# Side-chain swaps in a nanobody against a thioesterase domain-containing protein

The target is a thioesterase domain-containing protein from the Rhizobium/Agrobacterium group.

Target sequence: MVKKERDDVMETVVGLRDAGVTGRMNNSALLALAEEALARFWQARPTMENEPDFRPTKFECRLYGALKPGDLLRFTVTVDKIGGKSAGFAVAVECNKAHAADIEIVWTAVHPQTAEPVALPEELRDWLYQYLP

Starting nanobody: QVQLQESGGGLVQAGGSLRLSCAASGSIFYIILMGWYRQAPGKQRELVAAIASSGITEYANSVKGRFTISRDNAANTVYLQMNSLKPEDTAVYYCNVNGLTAAGLFRGYWGQGTQVTVSS

The predicted pose of the binder on its target:
Amino acid sequence: MVKKERDDVMETVVGLRDAGVTGRMNNSALLALAEEALARFWQARPTMENEPDFRPTKFECRLYGALKPGDLLRFTVTVDKIGGKSAGFAVAVECNKAHAADIEIVWTAVHPQTAEPVALPEELRDWLYQYLP
Amino acid sequence: QVQLQESGGGLVQAGGSLRLSCAASGSIFYIILMGWYRQAPGKQRELVAAIASSGITEYANSVKGRFTISRDNAANTVYLQMNSLKPEDTAVYYCNVNGLTAAGLFRGYWGQGTQVTVSS
């Protein structure tokens, strides 16, 4: 039996470089970390022939408080919506074990050559359903 | 178009060390995650280690404490230092890079693989 780290969870500490002149974490740094958490989650997906490209089509962030250097962040990725051609990912952010932010990222599947929206492959849809609450 | 050039594989005795390199070149705009996967004959490809643009790392349990992933952002290169090698580490090792293209599309790229063989 092989145990793996959870691909849907990422932890990090807010660095000094993540903060602006206010001493608070920049929103852009938080969103970049959410994208890293999503990329880490994504690496566990099944192998597919002719996998589409993915266009990020929506980012939404709701903040519940300020984040500062030294804070311990935990990002948890879930799937919050599965469409015919798109998937919505929810990235919940805890700061020192308290709920600190909710981030939504929507990806639309597109054809690698034409960039036209295409259906999500069925194997990918099945995999995504495992993470739908 | 992005090209991945892997190097550093080979034959080594158990207990030895190897360092793998993977240089990414071409028109990738923003690399989010780089990593190493491996595939032994008759087995599925598995994650070995990954490193994000932030420097956050992830390791398979079977390699923790023995392998170290690192990256050189200026050279768009990821490294895997493999110490205390075991025969079970024998596999083809593949570089993987995920990021955004200049057109803003999330895309993954794979290297052609480099053989690592650990003799007992």

The site spans a helical face bearing Glu36, Ala39, Arg40, Trp42 and Gln43, and strands bearing Met10, Thr12, Asp53 to Pro56, Trp107 and Val110. Numbering is sequential along each chain, not by an antibody scheme. All structures and binding effects are computed, not measured.

Each design modifies the reference, the best binder so far. Swapped residues belong to the binder, and their contact partners to the target.

## 1. Ser53Asn + Phe106Asn

Ser53 in CDR2 hydrogen-bonds to Glu36. Phe106 in CDR3 lies against Ala39, Trp42 and Trp107 and pairs its backbone with Phe54. The model suggests poorer binding. Asn53 only grazes Glu36, Asn106 turns to Asp53, and the pose shifts, with binder Leu105 taking over the Phe54 bond. This rearrangement may be the cost.

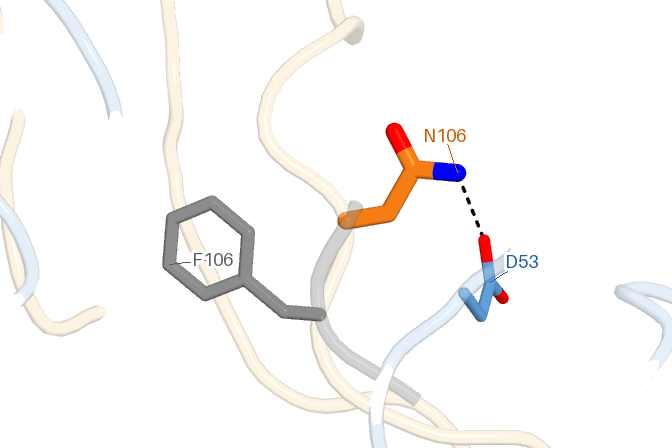
Phe106Asn near target Asp53, with the old binder overlaid on the new pose (old side chain gray, new orange, target residues blue). In every panel, a dashed line is a polar contact in that particular model; some don't hold up in repeat predictions, and the text doesn't count them.

## 2. Ser54Asp + Leu105Ile

Ser54 in CDR2 hydrogen-bonds to Glu36 through backbone and side chain, while Leu105 in CDR3 contacts Asp53, Arg55 and Val110. Predicted affinity falls sharply. Ile105 loses Val110, and Asp54 puts a negative charge beside Glu36, whose hydrogen bonds to binder positions 53 and 54 disappear. Repulsion probably contributes.

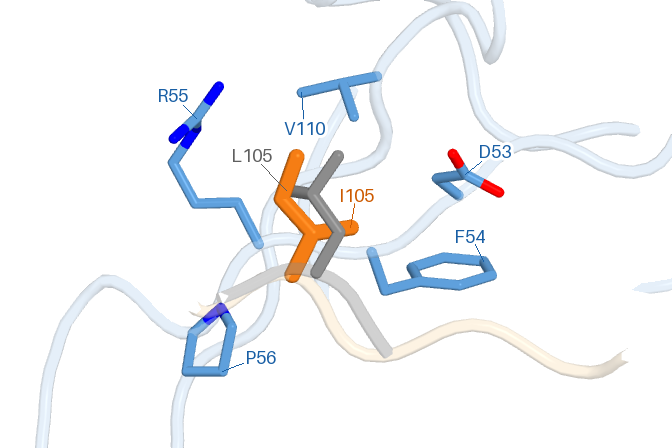
Leu105Ile with target Asp53, Arg55 and Val110.

## 3. Leu33Lys + Ser53Gly

Leu33 in CDR1 rests against Ala39, Arg40 and Gln43, and Ser53 bonds to Glu36. Modelled binding worsens greatly. No reliable pose emerges, so contacts offer no explanation, though lysine may be unwelcome beside the positive Arg40.

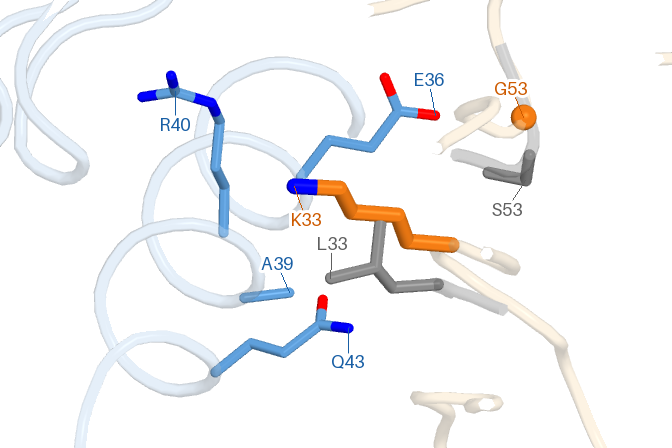
Leu33Lys + Ser53Gly with target Glu36, Ala39, Arg40 and Gln43.

## 4. Ser54Arg + Arg107Leu

Ser54 bonds to Glu36, and Arg107 in CDR3 forms a salt bridge with Asp53. The predicted effect on target engagement is a large reduction. The binder cannot be placed with confidence, possibly because both polar anchors are replaced at once.

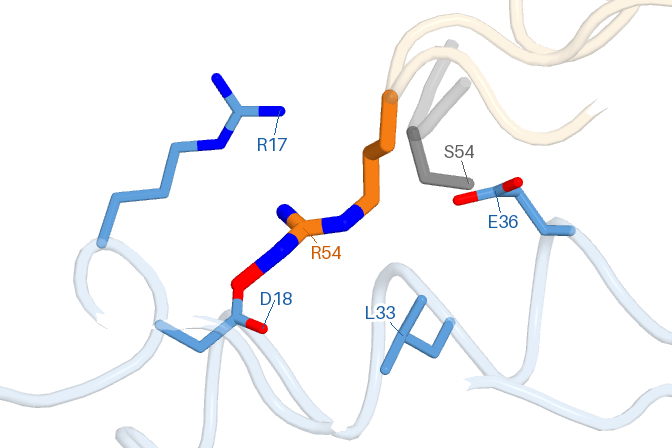
Ser54Arg with target Arg17, Asp18, Leu33 and Glu36.

## 5. Asn98Met + Leu105Tyr

Asn98 in CDR3 has no steady partner, while Leu105 meets Asp53, Arg55 and Val110. The calculation suggests better binding. Met98 reaches Trp42 and Gln43, Tyr105 trades Asp53 for Ala115, and binder Leu47 gains Gln43. Added nonpolar contact is a likely reason, though neither swap is isolated. This design becomes the reference.

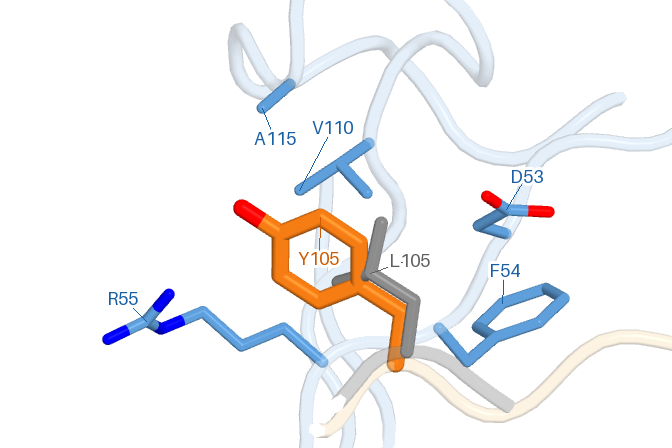
Leu105Tyr with target Arg55, Val110 and Ala115.

## 6. Ser53Thr + Phe106Val

Ser53 bonds to Glu36, and Phe106 contacts Ala39, Trp42, Phe54 and Trp107. Relative to the reference, predicted affinity is lowered. Thr53 scarcely reaches Glu36. Val106 keeps the backbone bond to Phe54 and gains Pro56 but leaves Ala39 and Trp42, perhaps covering this hydrophobic patch less well.

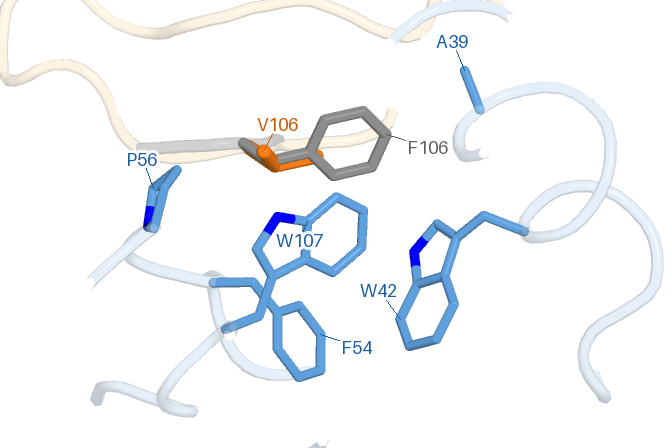
Phe106Val with target Ala39, Trp42, Phe54, Pro56 and Trp107.

## 7. Ala52Leu + Gly108Asn

Ala52 in CDR2 touches Glu36, and Gly108 in CDR3 has no lasting contact. Modelled binding improves. Leu52 keeps Glu36, and Asn108 hydrogen-bonds to Arg45. Binder Ile32 gains Glu35 and Ala39, and binder Met98 trades Gln43 for Trp107, while binder Phe106 leaves Ala39 and Trp42. Either the repacking or the new bond could be responsible. Both swaps join the reference.

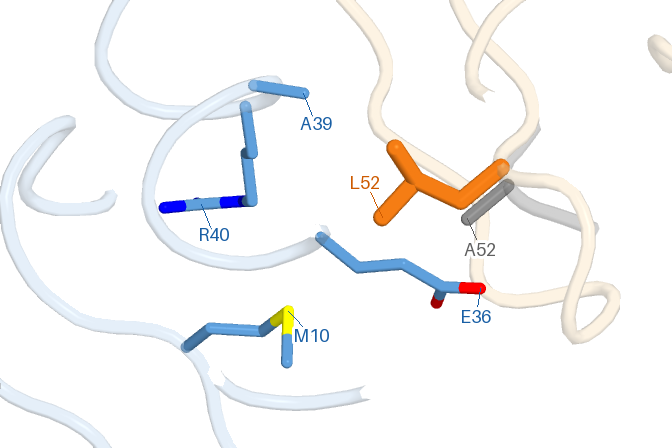
Ala52Leu with target Met10, Glu36, Ala39 and Arg40.

## 8. Tyr30Lys + Arg107Leu

Tyr30 in CDR1 skims Ala32, Glu35 and Glu36. Arg107 bridges to Asp53 and bonds to the Pro112 backbone. Predicted engagement is greatly reduced. Lys30 gains a salt bridge with Glu35, but Leu107 only rests against Asp53. Both designs containing Arg107Leu fare very poorly, suggesting that the arginine's polar bonds matter.

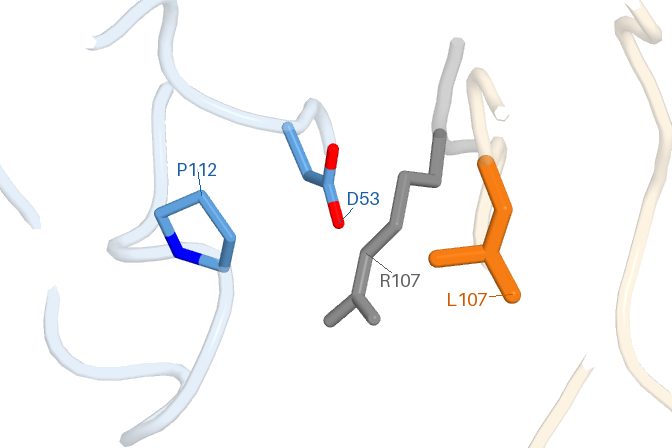
Arg107Leu with target Asp53 and Pro112.

## 9. Ser53Thr + Phe106Val

The swaps of design 6 recur on the current reference, where Ser53 bonds to Glu36 and Phe106 contacts Glu35, Pro56 and Trp107 and pairs with Phe54. The model suggests essentially unchanged binding. Thr53 loses its bond and binder Ile32 leaves the helix, but Val106 keeps Phe54 and Trp107. The ring may matter less now that it no longer covers Ala39 and Trp42. The reference stays.

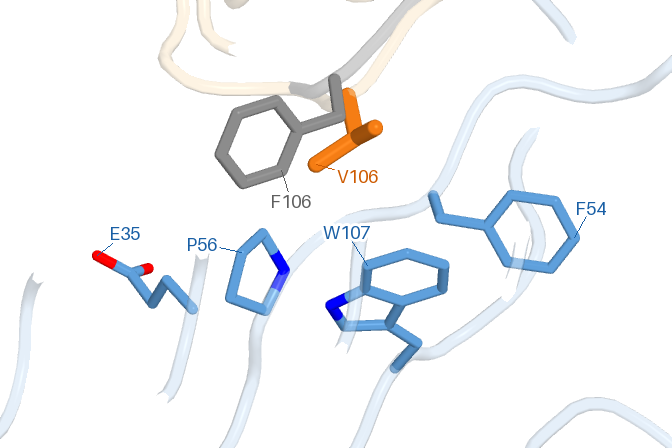
Phe106Val with target Glu35, Phe54, Pro56 and Trp107.

## 10. Thr101Asn + Phe106Ile

Thr101 in CDR3 brushes Asp53, and Phe106 meets Glu35, Phe54, Pro56 and Trp107. Predicted affinity is lowered. Asn101 remains peripheral, and Ile106 keeps all these partners except Glu35. Binder Ile32 leaves the helix, but it also does so in design 9, so the contacts do not explain the decline.

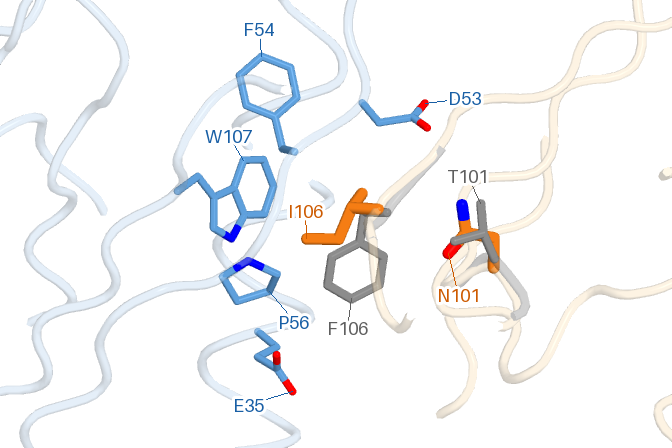
Thr101Asn + Phe106Ile with target Glu35, Asp53, Phe54, Pro56 and Trp107.

## 11. Tyr105Arg + Asn108Tyr

Tyr105 lies against Arg55, Val110 and Ala115, and Asn108 bonds to Arg45. Modelled binding worsens markedly. Arg105 gains a salt bridge with Asp53 and a bond to the His111 backbone, while Tyr108 contacts Trp42 and Arg45 without a hydrogen bond. That lost bond, or a positive charge beside Arg55, may outweigh the gains.

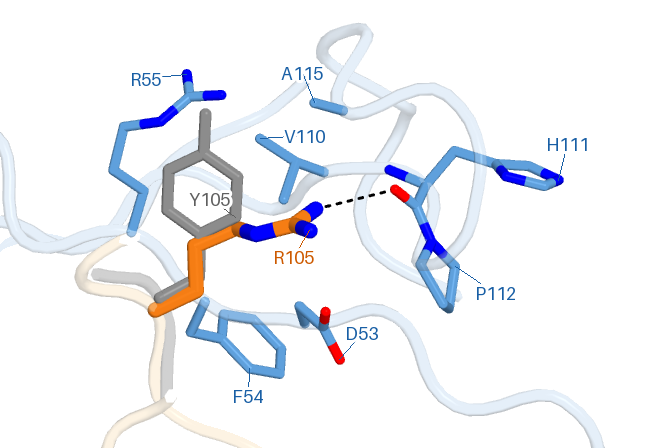
Tyr105Arg with target Asp53, Arg55, Val110 and His111.

## 12. Ser53Tyr + Phe106Gln

Ser53 bonds to Glu36, and Phe106 sits by Glu35, Phe54, Pro56 and Trp107. Predicted engagement is comparable to the reference, which is retained. Tyr53 hardly meets Glu36, while Gln106 preserves the Phe54 backbone bond and the Trp107 contact. A backbone bond needs no particular side chain, which may explain this tolerance.

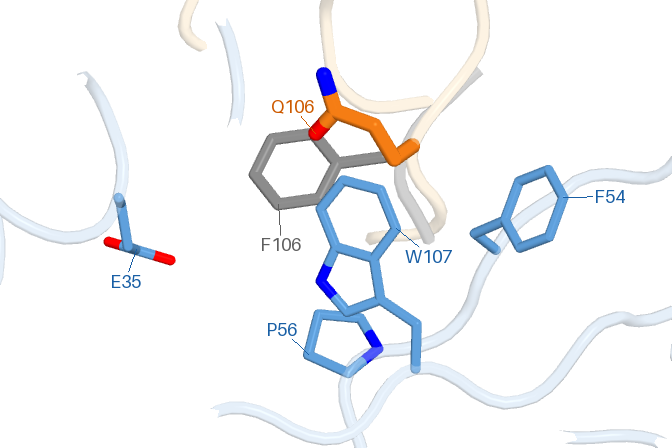
Phe106Gln with target Glu35, Phe54, Pro56 and Trp107.

## 13. Ser53Val + Glu58Asn

Ser53 bonds to Glu36, and Glu58 in CDR2 forms a salt bridge with Arg40. The calculation suggests better binding. Val53 sits against Glu36, and Asn58 hydrogen-bonds to Arg40. A neutral amide is cheaper to bury than a carboxylate and may better suit this acid-rich site. Both swaps enter the reference.

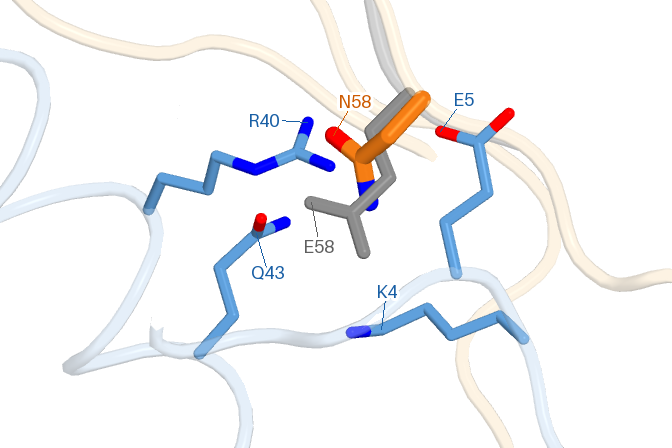
Glu58Asn with target Lys4, Glu5, Arg40 and Gln43.

## 14. Leu52His + Thr57Asn

Leu52 contacts Glu36, and Thr57 in CDR2 lightly touches Glu5 and Arg40. Predicted affinity drops steeply. No dependable pose is found, leaving the cause open, although a polar ring may fit poorly where alanine and leucine are accommodated.

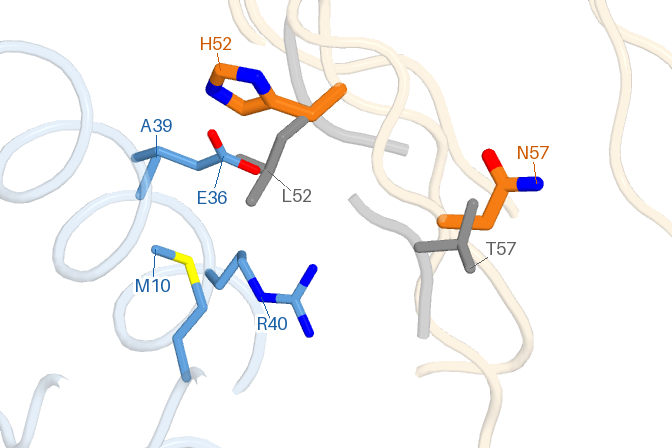
Leu52His + Thr57Asn with target Met10, Glu36, Ala39 and Arg40.

## 15. Ile32Val + Tyr105Phe

Ile32 in CDR1 meets Glu35, Glu36 and Ala39, while Tyr105 now covers Asp53, Arg55, Val110 and Ala115. Modelled binding holds, and the reference stays. Val32 loses only Glu35, and Phe105 keeps every partner, so the tyrosine hydroxyl appears dispensable.

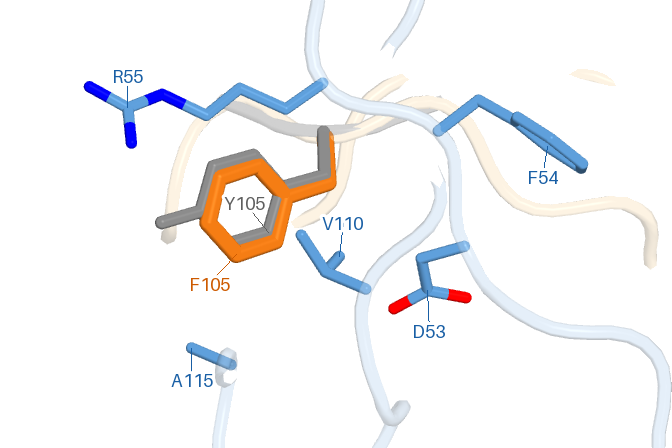
Tyr105Phe with target Asp53, Arg55, Val110 and Ala115.

## 16. Val53Ser + Tyr105Gly

Val53 rests against Glu36, and Tyr105 spans Asp53, Arg55, Val110 and Ala115. Predicted engagement is about level with the reference, which is kept. Ser53 restores its hydrogen bond to Glu36, while Gly105 makes only glancing contact. Either the ring contributes little here or the restored bond offsets its loss.

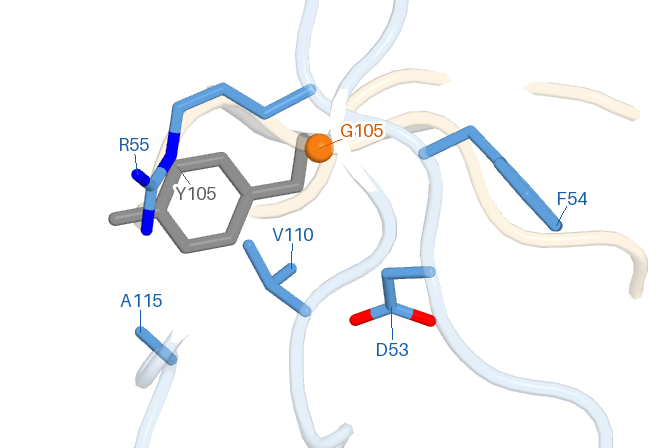
Tyr105Gly with target Asp53, Phe54, Arg55, Val110 and Ala115.

## 17. Ser54Glu + Ile56Leu

Ser54 bonds to Glu36, and Ile56 in CDR2 contacts Met10 and Thr12. The model suggests poorer binding. Leu56 loses Thr12, and Glu54 replaces the hydrogen bonds with a like charge beside Glu36. As in design 2, repulsion is a plausible contributor.

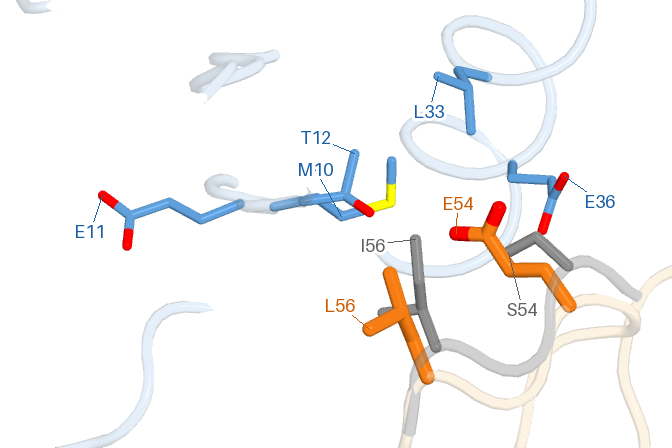
Ser54Glu + Ile56Leu with target Met10, Thr12 and Glu36.

## The best design and what the target favors

Design 13 is the best overall, carrying Ala52Leu + Ser53Val + Glu58Asn + Asn98Met + Leu105Tyr + Gly108Asn. Its interface is modelled with confidence, and its predicted binding is far better than that of the starting nanobody.

Final sequence: QVQLQESGGGLVQAGGSLRLSCAASGSIFYIILMGWYRQAPGKQRELVAAILVSGITNYANSVKGRFTISRDNAANTVYLQMNSLKPEDTAVYYCNVMGLTAAGYFRNYWGQGTQVTVSS

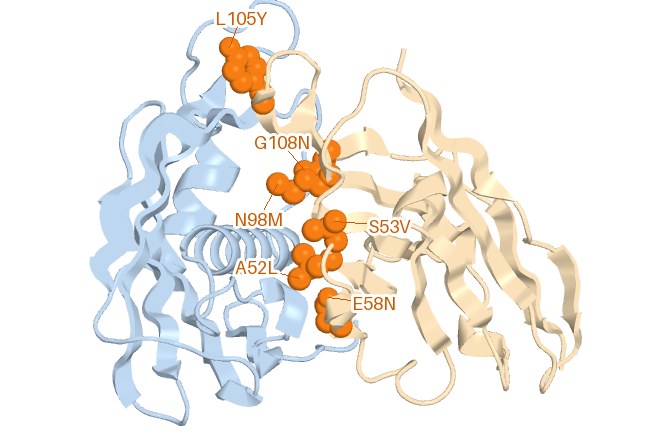
The final complex, with the target pale blue, the binder pale orange and side chains that differ from the start as orange spheres.

The predictions favor polar anchors flanked by nonpolar contact, although paired swaps leave individual contributions uncertain. The likely anchors are binder Ser54, a small hydrogen-bond donor for target Glu36, and binder Arg107, a positive partner for target Asp53. Neutral asparagines at binder positions 58 and 108 appear to suit target Arg40 and Arg45.

Aliphatic side chains at binder positions 32, 33 and 52 cover the target helix, binder Ile56 meets target Met10 and Thr12, and binder Met98 reaches target Trp42 and Trp107. Binder positions 53, 105 and 106 are more permissive, though every tolerated swap at 106 keeps the backbone bond to target Phe54.

The predictions argue against a charged residue at binder position 54 or leucine at 107. With less evidence, they also disfavor lysine at 33, histidine at 52, and Tyr105Arg + Asn108Tyr. A new salt bridge does not by itself make a better design at this site.